Engineer: This site on the transporter associated domain-containing protein from Micromonosporaceae combines hydrophobic side chains on a helix and nearby loops with a strand that offers backbone hydrogen bonds and charged side chains. How does a nanobody satisfy both kinds of chemistry?

The target sequence is: MVRETDGALLLPGDFPLHDLPDVGVRLTFPLPRDYTTVAGLVLAGLGRLPTGPGDTVRLPGLTVEVVEVADRAVRRVRLRGPAAQC

The starting nanobody, 126 residues long, is: EVQLVESGGGLVQAGDSLRLSCTASGRTSSINYIAWFRQAPGKEREFVSVIIRRLGIPDYADSVRGRFSISADSAKNTVYLQMNSLKPEDTAVYYCAVRLRPSYDDYSEEDFYDHWGQGTQVTVSS

This is the structural model for those sequences.
């Protein structure tokens, strides 16, 4: 987990959704029970396999950008927006 | 191509409820965001509500939060807007709009959406 200088938060794709409050991410919606990791959430929001860095999903108070893809898996993401700020 | 048809508008009294429907047809499998906007006479069209189709996650404009509820029936390609505790200021033509691909842009902006319905009139008398 890395906090960037512009306030964005870098997380590994396997970061548990239930741990988001521990890193200062405050969601305004209930977490979907079908998804357990940040990678799972972003793939569902895209509706397809990732094509590479830059794929992004807009959620209430938050954007999730794919930063790294390997072996057809999302390895790192960047979170931005009011929900991702402490 | 995608076509959208709104229905369920009408004339009601303040405090009443009304349910709007938006049914999509055509190449609907790529629909990612489905939203409601509204336009009162002499005003610009404004964001009301959105649902992120595959996640079921809703969002609302502050003016309707707690009174309106958006939901989807994916089997029928239909999205509903349940409008409770209606006020005269809710009087407007209500439009359904869809975005086909994910985006980082602001879904409260009209330019976010690719296809629009023709609208359904909602009139709330005092």
């Amino acid at each position: 987990m890395v906090r960037e200088t512009d306030g964005a938060l870098l997380l590994p794709g396997d970061f548990p959704l239930h741990d988001l409050p521990d890193v200062g991410v405050r969601l305004t919606f209930p977490l979907p029970r079908d998804y357990t990791t940040v990678a799972g959430l972003v793939l569902a929001g895209l509706g397809r396999l990732p094509t590479g860095p830059g794929d992004t999903v807009r959620l209430p108070g938050l954007t999730v950008e794919v930063v790294e893809v390997a072996d057809r898996a999302v390895r790192r993401v960047r979170l931005r927006g009011p929900a991702a700020q402490c | 191509e995608v076509q959208l048809v709104e229905s369920g508008g009408g004339l009601v009294q303040a405090g009443d409820s009304l349910r709007l429907s938006c049914t999509a047809s055509g190449r609907t499998s790529s629909i990612n965001y489905i939203a409601w906007f509204r336009q009162a006479p002499g005003k610009e069209r404004e964001f009301v509500s959105v649902i992120i189709r595959r996640l079921g996650i809703p969002d609302y404009a502050d003016s309707v939060r707690g009174r309106f509820s958006i939901s989807a029936d994916s089997a029928k390609n239909t999205v509903y807007l349940q409008m409770n505790s209606l006020k005269p200021e809710d009087t407007a033509v209500y439009y359904c709009a869809v975005r086909l691909r994910p985006s980082y842009d602001d879904y409260s902006e009209e330019d976010f959406y690719d296809h629009w319905g023709q609208g359904t009139q909602v009139t709330v008398s005092s």

Analyst: Its CDR2 lies against the helix and loops, CDR3 runs along the strand around target R58, and CDR1 hydrogen-bonds to helix and strand. All structures and binding outcomes here are computed, not measured. Numbering is sequential along each chain, with no antibody scheme.

Engineer: Each candidate is compared with the parent sequence, meaning the best design so far. Would Y33→E/L55→Q be a gain or a loss for binding?

Analyst: A large predicted loss. In the parent, Y33 in CDR1 hydrogen-bonds to the backbone of target R58, and L55 in CDR2 nestles against target Y35, L41, A44 and G45. The candidate has no reliable placement. Polar glutamine probably suits that hydrophobic patch poorly, but either substitution could be responsible.

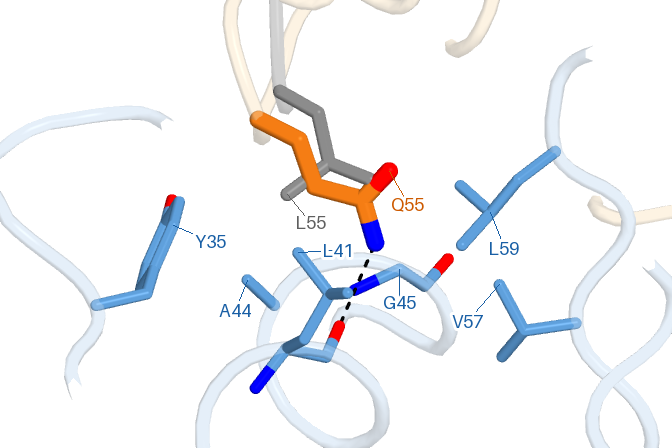
L55→Q near target Y35, L41, A44 and G45, with the old side chain gray, the new one orange and target residues blue. In every panel, a dashed line is a polar contact in that particular model; the text follows the consensus of the predictions, so the two can differ.

Engineer: Would R54→P/I57→F strengthen the grip?

Analyst: No, the modelled grip is far weaker. Both positions are in CDR2, where R54 rests against target G47 and I57 against target F29, P32 and P60. No convincing complex emerges. Proline might distort the loop, or phenylalanine might crowd its neighbours.

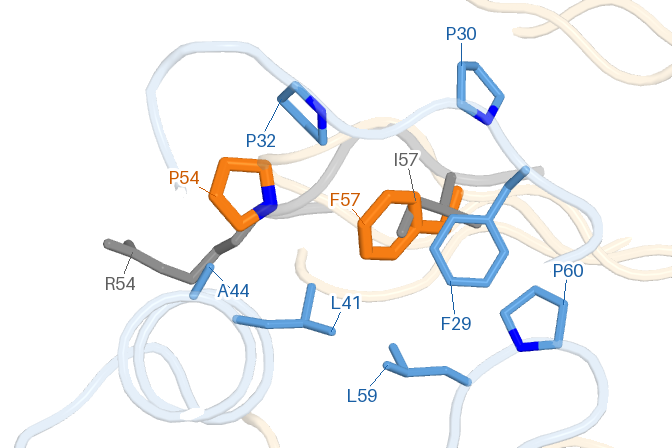
R54→P/I57→F with target F29, P32, A44 and P60.

Engineer: Imagine a version differing only by L55→F. How would its affinity compare?

Analyst: Its predicted affinity is lower. Phenylalanine keeps leucine's contacts and adds target L59, but hydrogen bonds disappear elsewhere, from binder N32 to target G45 and from binder S103 to target R58. The ring may fit only by shifting the nanobody.

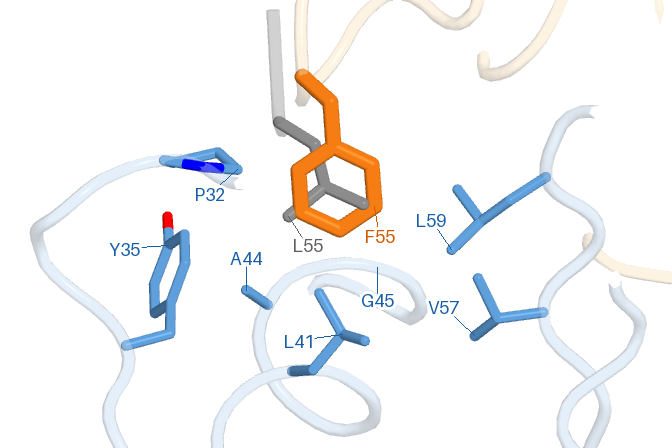
L55→F among target Y35, L41, A44, G45 and L59.

Engineer: With Y107→E, would the binder hold on more firmly?

Analyst: No, much less firmly in the prediction. Y107 in CDR3 lies against target R58 and L59, and with glutamate the binding mode becomes uncertain. An acid beside arginine looks attractive, but it apparently cannot replace a broad ring.

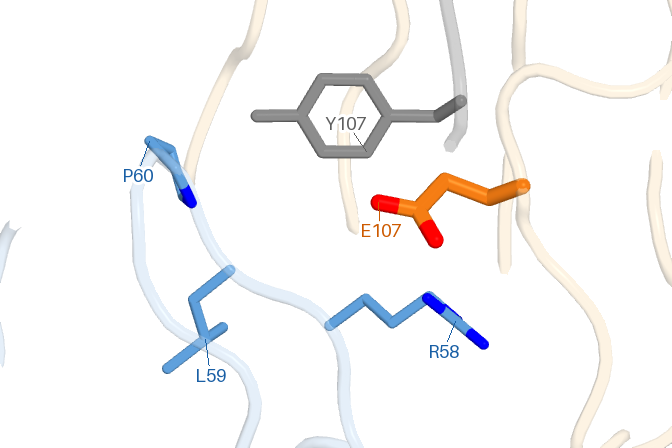
Y107→E beside target R58, L59 and P60.

Engineer: Does I57→V improve on the parent sequence?

Analyst: No, computed binding declines. Valine still reaches target F29 and P60 but loses P32. It is one carbon smaller than isoleucine and probably fills this hydrophobic space less completely.

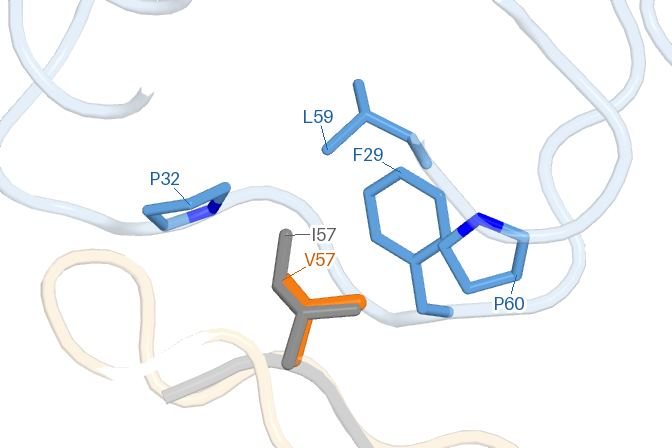
I57→V with target F29, P32 and P60.

Engineer: After I57→F alone, does it bind more or less avidly?

Analyst: Far less avidly, according to the model. Isoleucine's fit against target F29, P32 and P60 gives way to no dependable pose, suggesting that the ring is too bulky. This substitution suffices for a loss like that of R54→P/I57→F, so the proline's effect remains unknown.

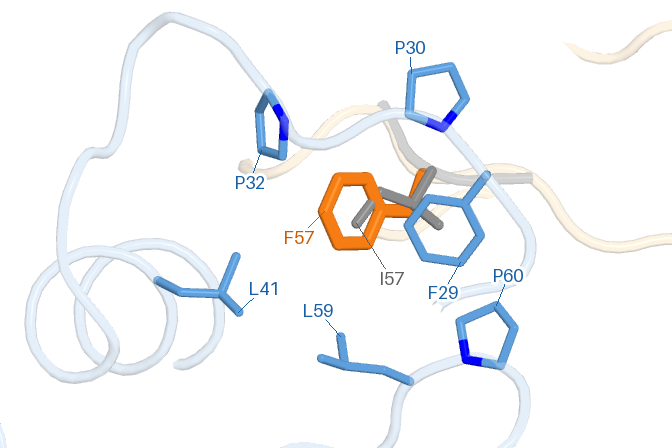
I57→F amid target F29, P30, P32 and P60.

Engineer: Is I57→V/Y107→D a gain or a loss?

Analyst: A large predicted loss, with no trustworthy complex. The pair trims the side chain facing target F29, P32 and P60 and removes the ring from target R58 and L59. Valine alone costs less, so the aspartate probably adds damage, as glutamate's result there suggests.

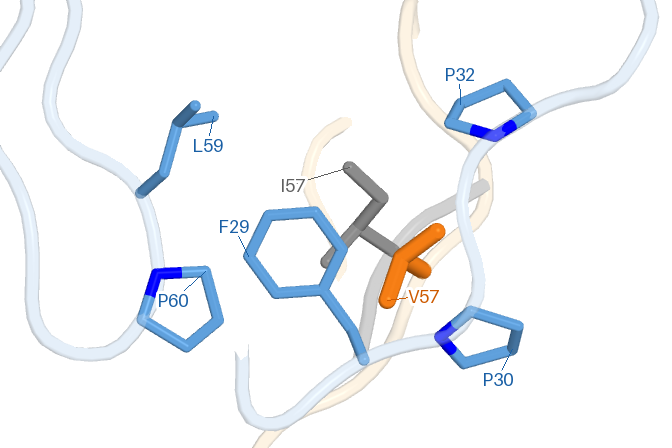
I57→V near target F29, P32 and P60, with the candidate overlaid on the parent's pose.

Engineer: Would N32→A strengthen the grip?

Analyst: Yes, predicted binding strengthens. N32 in CDR1 hydrogen-bonds to the backbone of target G45, whereas alanine makes no lasting contact. The contacts do not explain the gain, though that bond may not repay the cost of stripping water from asparagine. N32→A joins the parent sequence.

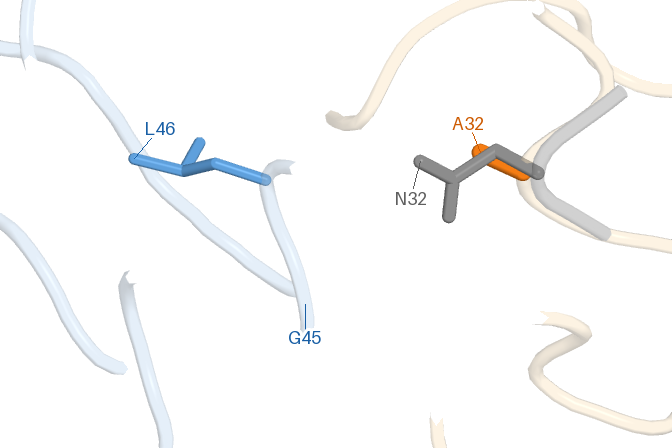
N32→A next to target G45 and L46.

Engineer: How would affinity compare with D106→H as the only difference?

Analyst: It is expected to be lower. D106 in CDR3 only grazes target R58. Histidine presses against that arginine, but the backbone hydrogen bond between binder S103 and target R58 is lost. The new contact may disturb the strand pairing, and a negative charge near the arginine also goes.

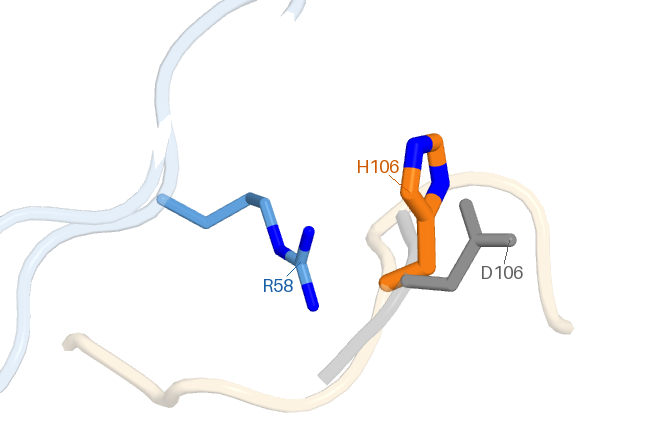
D106→H alongside target R58.

Engineer: Would P102→R/Y104→F make it hold more firmly?

Analyst: No, the modelled hold is much weaker. In CDR3, P102 touches target L46, while Y104 lies on target T56 and makes a backbone hydrogen bond with target R58. The candidate cannot be positioned with confidence. Losing proline's rigidity is a plausible cause, but it cannot be separated from losing tyrosine's hydroxyl.

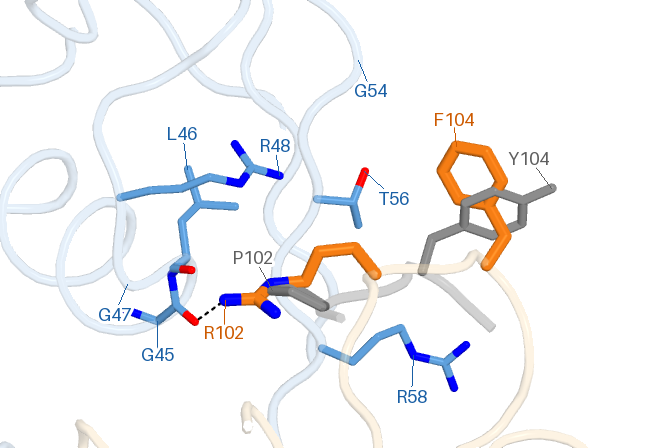
P102→R/Y104→F with target L46, T56 and R58.

Engineer: Has binding improved in the I57→R/D59→R version?

Analyst: No, predicted binding falls steeply. In this parent, I57 contacts target F29 and P60, and D59, also in CDR2, contacts target P60. No credible pose remains. Two long, positive side chains probably suit that nonpolar surface badly, though their separate effects are unknown.

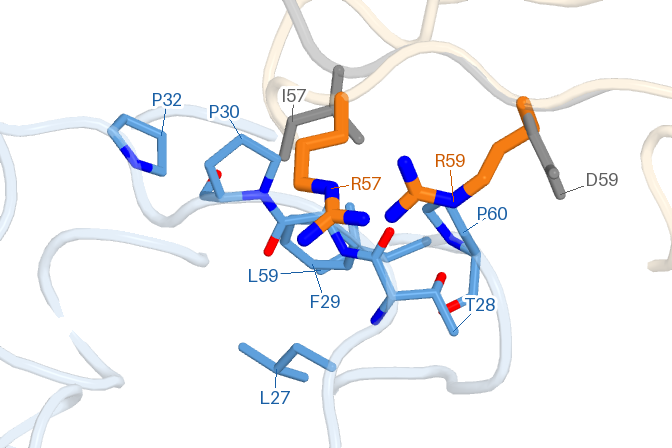
I57→R/D59→R near target F29, P32 and P60, with the candidate superimposed on the parent's pose.

Engineer: After Y107→Q, is binding more or less avid?

Analyst: Much less avid, as computed. The ring's contact with target R58 and L59 is removed, and the placement again becomes unreliable. Neutral glutamine fares as poorly as glutamate, which points to the missing ring more than to the added charge.

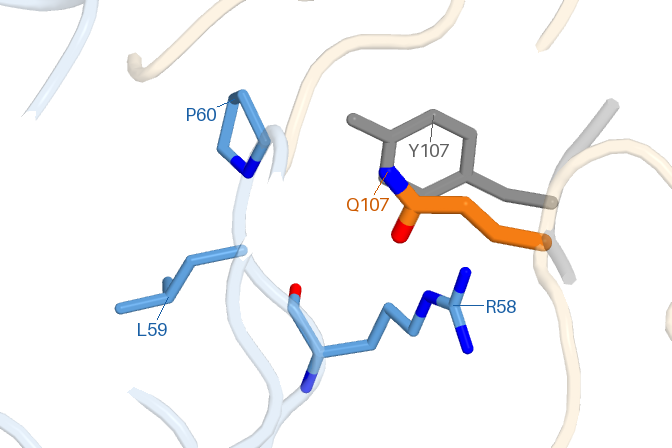
Y107→Q facing target R58, L59 and P60.

Engineer: Would L55→V be a gain or a loss?

Analyst: A predicted loss. Valine keeps target L41 and A44 but no longer reaches Y35 or G45. It is still hydrophobic, yet seems too short to span the patch that leucine covers.

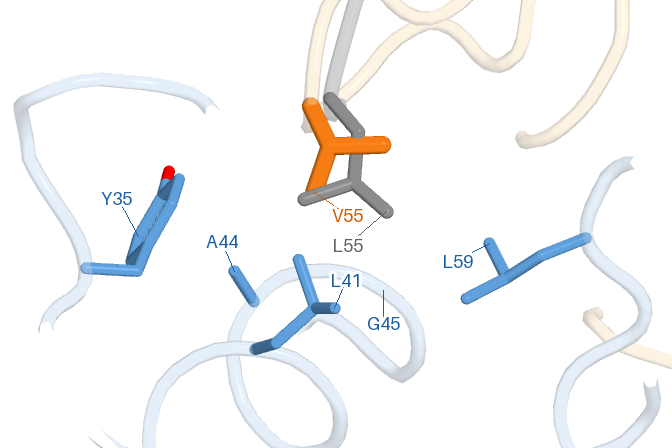
L55→V with target Y35, L41, A44 and G45.

Engineer: Would I57→Y tighten the grip?

Analyst: No, the expected grip is far weaker. Where isoleucine meets target F29 and P60, tyrosine yields no well-defined complex. Together with phenylalanine, it suggests that this space cannot take an aromatic ring.

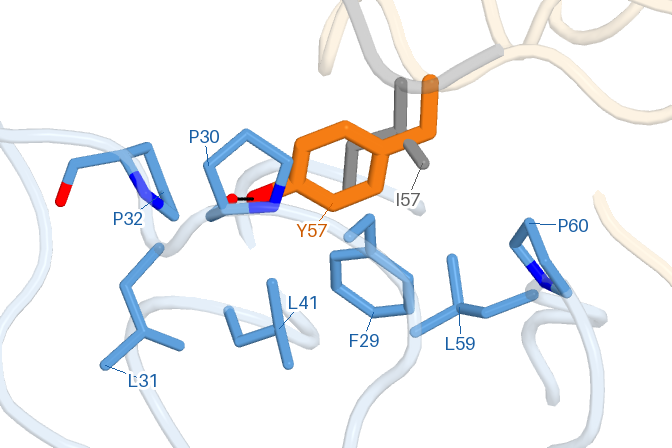
I57→Y among target F29, P32 and P60.

Engineer: Picture the parent with just D105→E. How does affinity compare?

Analyst: Predicted affinity is higher. Both residues make the same backbone hydrogen bond from CDR3 to target R58, so the contacts leave the gain unexplained. The longer side chain might place its charge better, or suit an extended backbone. D105→E is carried forward alongside N32→A.

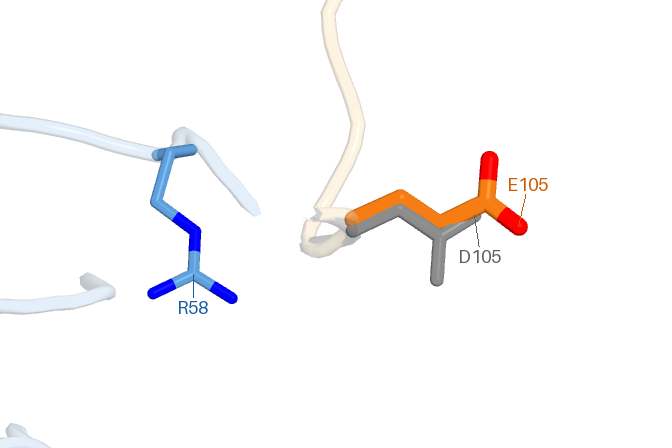
D105→E beside target R58.

Engineer: With R54→L, would the binder hold more firmly?

Analyst: No, less firmly in the model. Leucine rests against target G47 just as arginine does, so no lost contact accounts for it. Arginine's charge or length may simply suit this spot better.

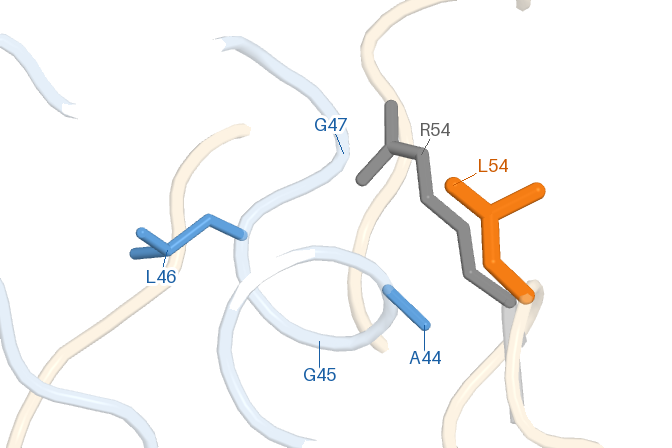
R54→L by target A44, G45, L46 and G47.

Engineer: Does I52→V/Y104→R improve binding?

Analyst: Yes, computed binding improves. V52 in CDR2 keeps isoleucine's contact with target L59. R104 retains tyrosine's packing against target T56 and its backbone hydrogen bond with target R58. It adds hydrogen bonds to target T56 and the backbone of target G54, plus a salt bridge to target E65. That network is a plausible source of the gain, but neither substitution is tested alone. Both enter the parent sequence.

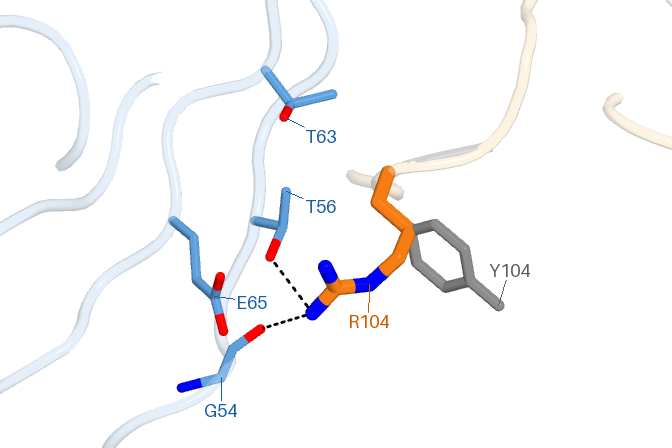
Y104→R with target G54, T56, T63 and E65.

Engineer: After Y33→H, does it bind more or less avidly?

Analyst: Far less avidly, by prediction. In this parent, Y33 both hydrogen-bonds to the backbone of target R58 and packs against that residue. Histidine keeps the bond but loses the packing, so the larger ring appears to matter.

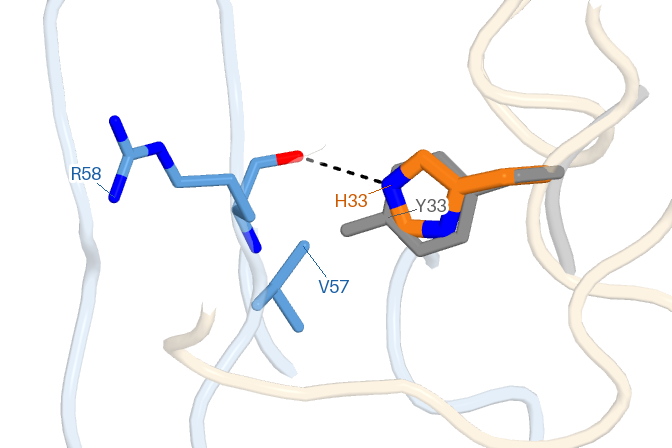
Y33→H next to target V57 and R58.

Engineer: Is L55→Y a gain or a loss?

Analyst: A large predicted loss. Leucine's seat against target Y35, L41, A44 and G45 is replaced by no convincing arrangement. Phenylalanine already seems oversized here, and tyrosine adds a hydroxyl that may be hard to bury.

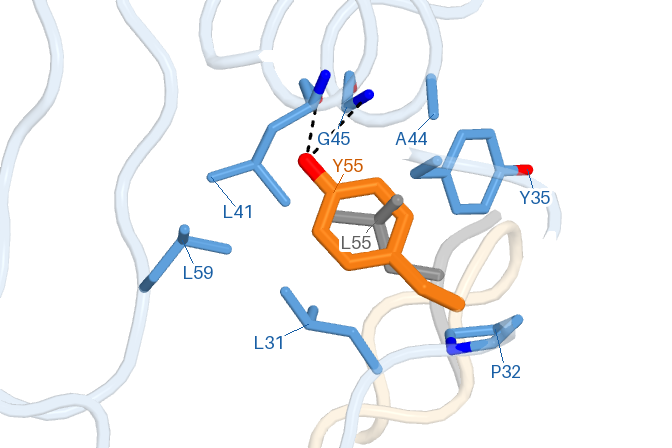
L55→Y amid target Y35, L41, A44 and G45.

Engineer: Which design comes out best overall?

Analyst: The one carrying N32→A/I52→V/Y104→R/D105→E. It is predicted to bind far better than the starting nanobody, and its interface is modelled with confidence.

Its sequence is: EVQLVESGGGLVQAGDSLRLSCTASGRTSSIAYIAWFRQAPGKEREFVSVIVRRLGIPDYADSVRGRFSISADSAKNTVYLQMNSLKPEDTAVYYCAVRLRPSREDYSEEDFYDHWGQGTQVTVSS

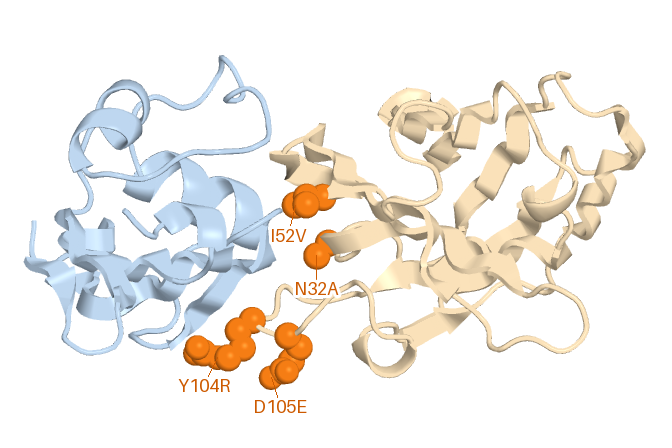
The whole final complex, with the target pale blue, the binder pale orange and the side chains that differ from the start as orange spheres.

Engineer: What does this target want from a binder?

Analyst: The predictions favor closely sized aliphatic side chains in CDR2: leucine at 55 against target Y35, L41, A44 and G45, and isoleucine at 57 against target F29, P32 and P60. Valine seems too small at both positions, and aromatic rings too large. Arginine at 54 is preferred to leucine.

Along the strand, they favor tyrosines at binder 33 and 107, both against target R58, and backbone hydrogen bonds from binder 103 to 105. Arginine at 104 reaches target G54, T56 and E65, although its benefit is seen only together with valine at 52. Alanine at 32 and glutamate at 105 help for less clear reasons. Binder P102 and D59 also touch the target, but neither is tested alone.

The predictions argue against replacing either tyrosine with a smaller polar residue, and against adding bulk, as at 55 or 106, that gains a contact while costing a backbone hydrogen bond to target R58.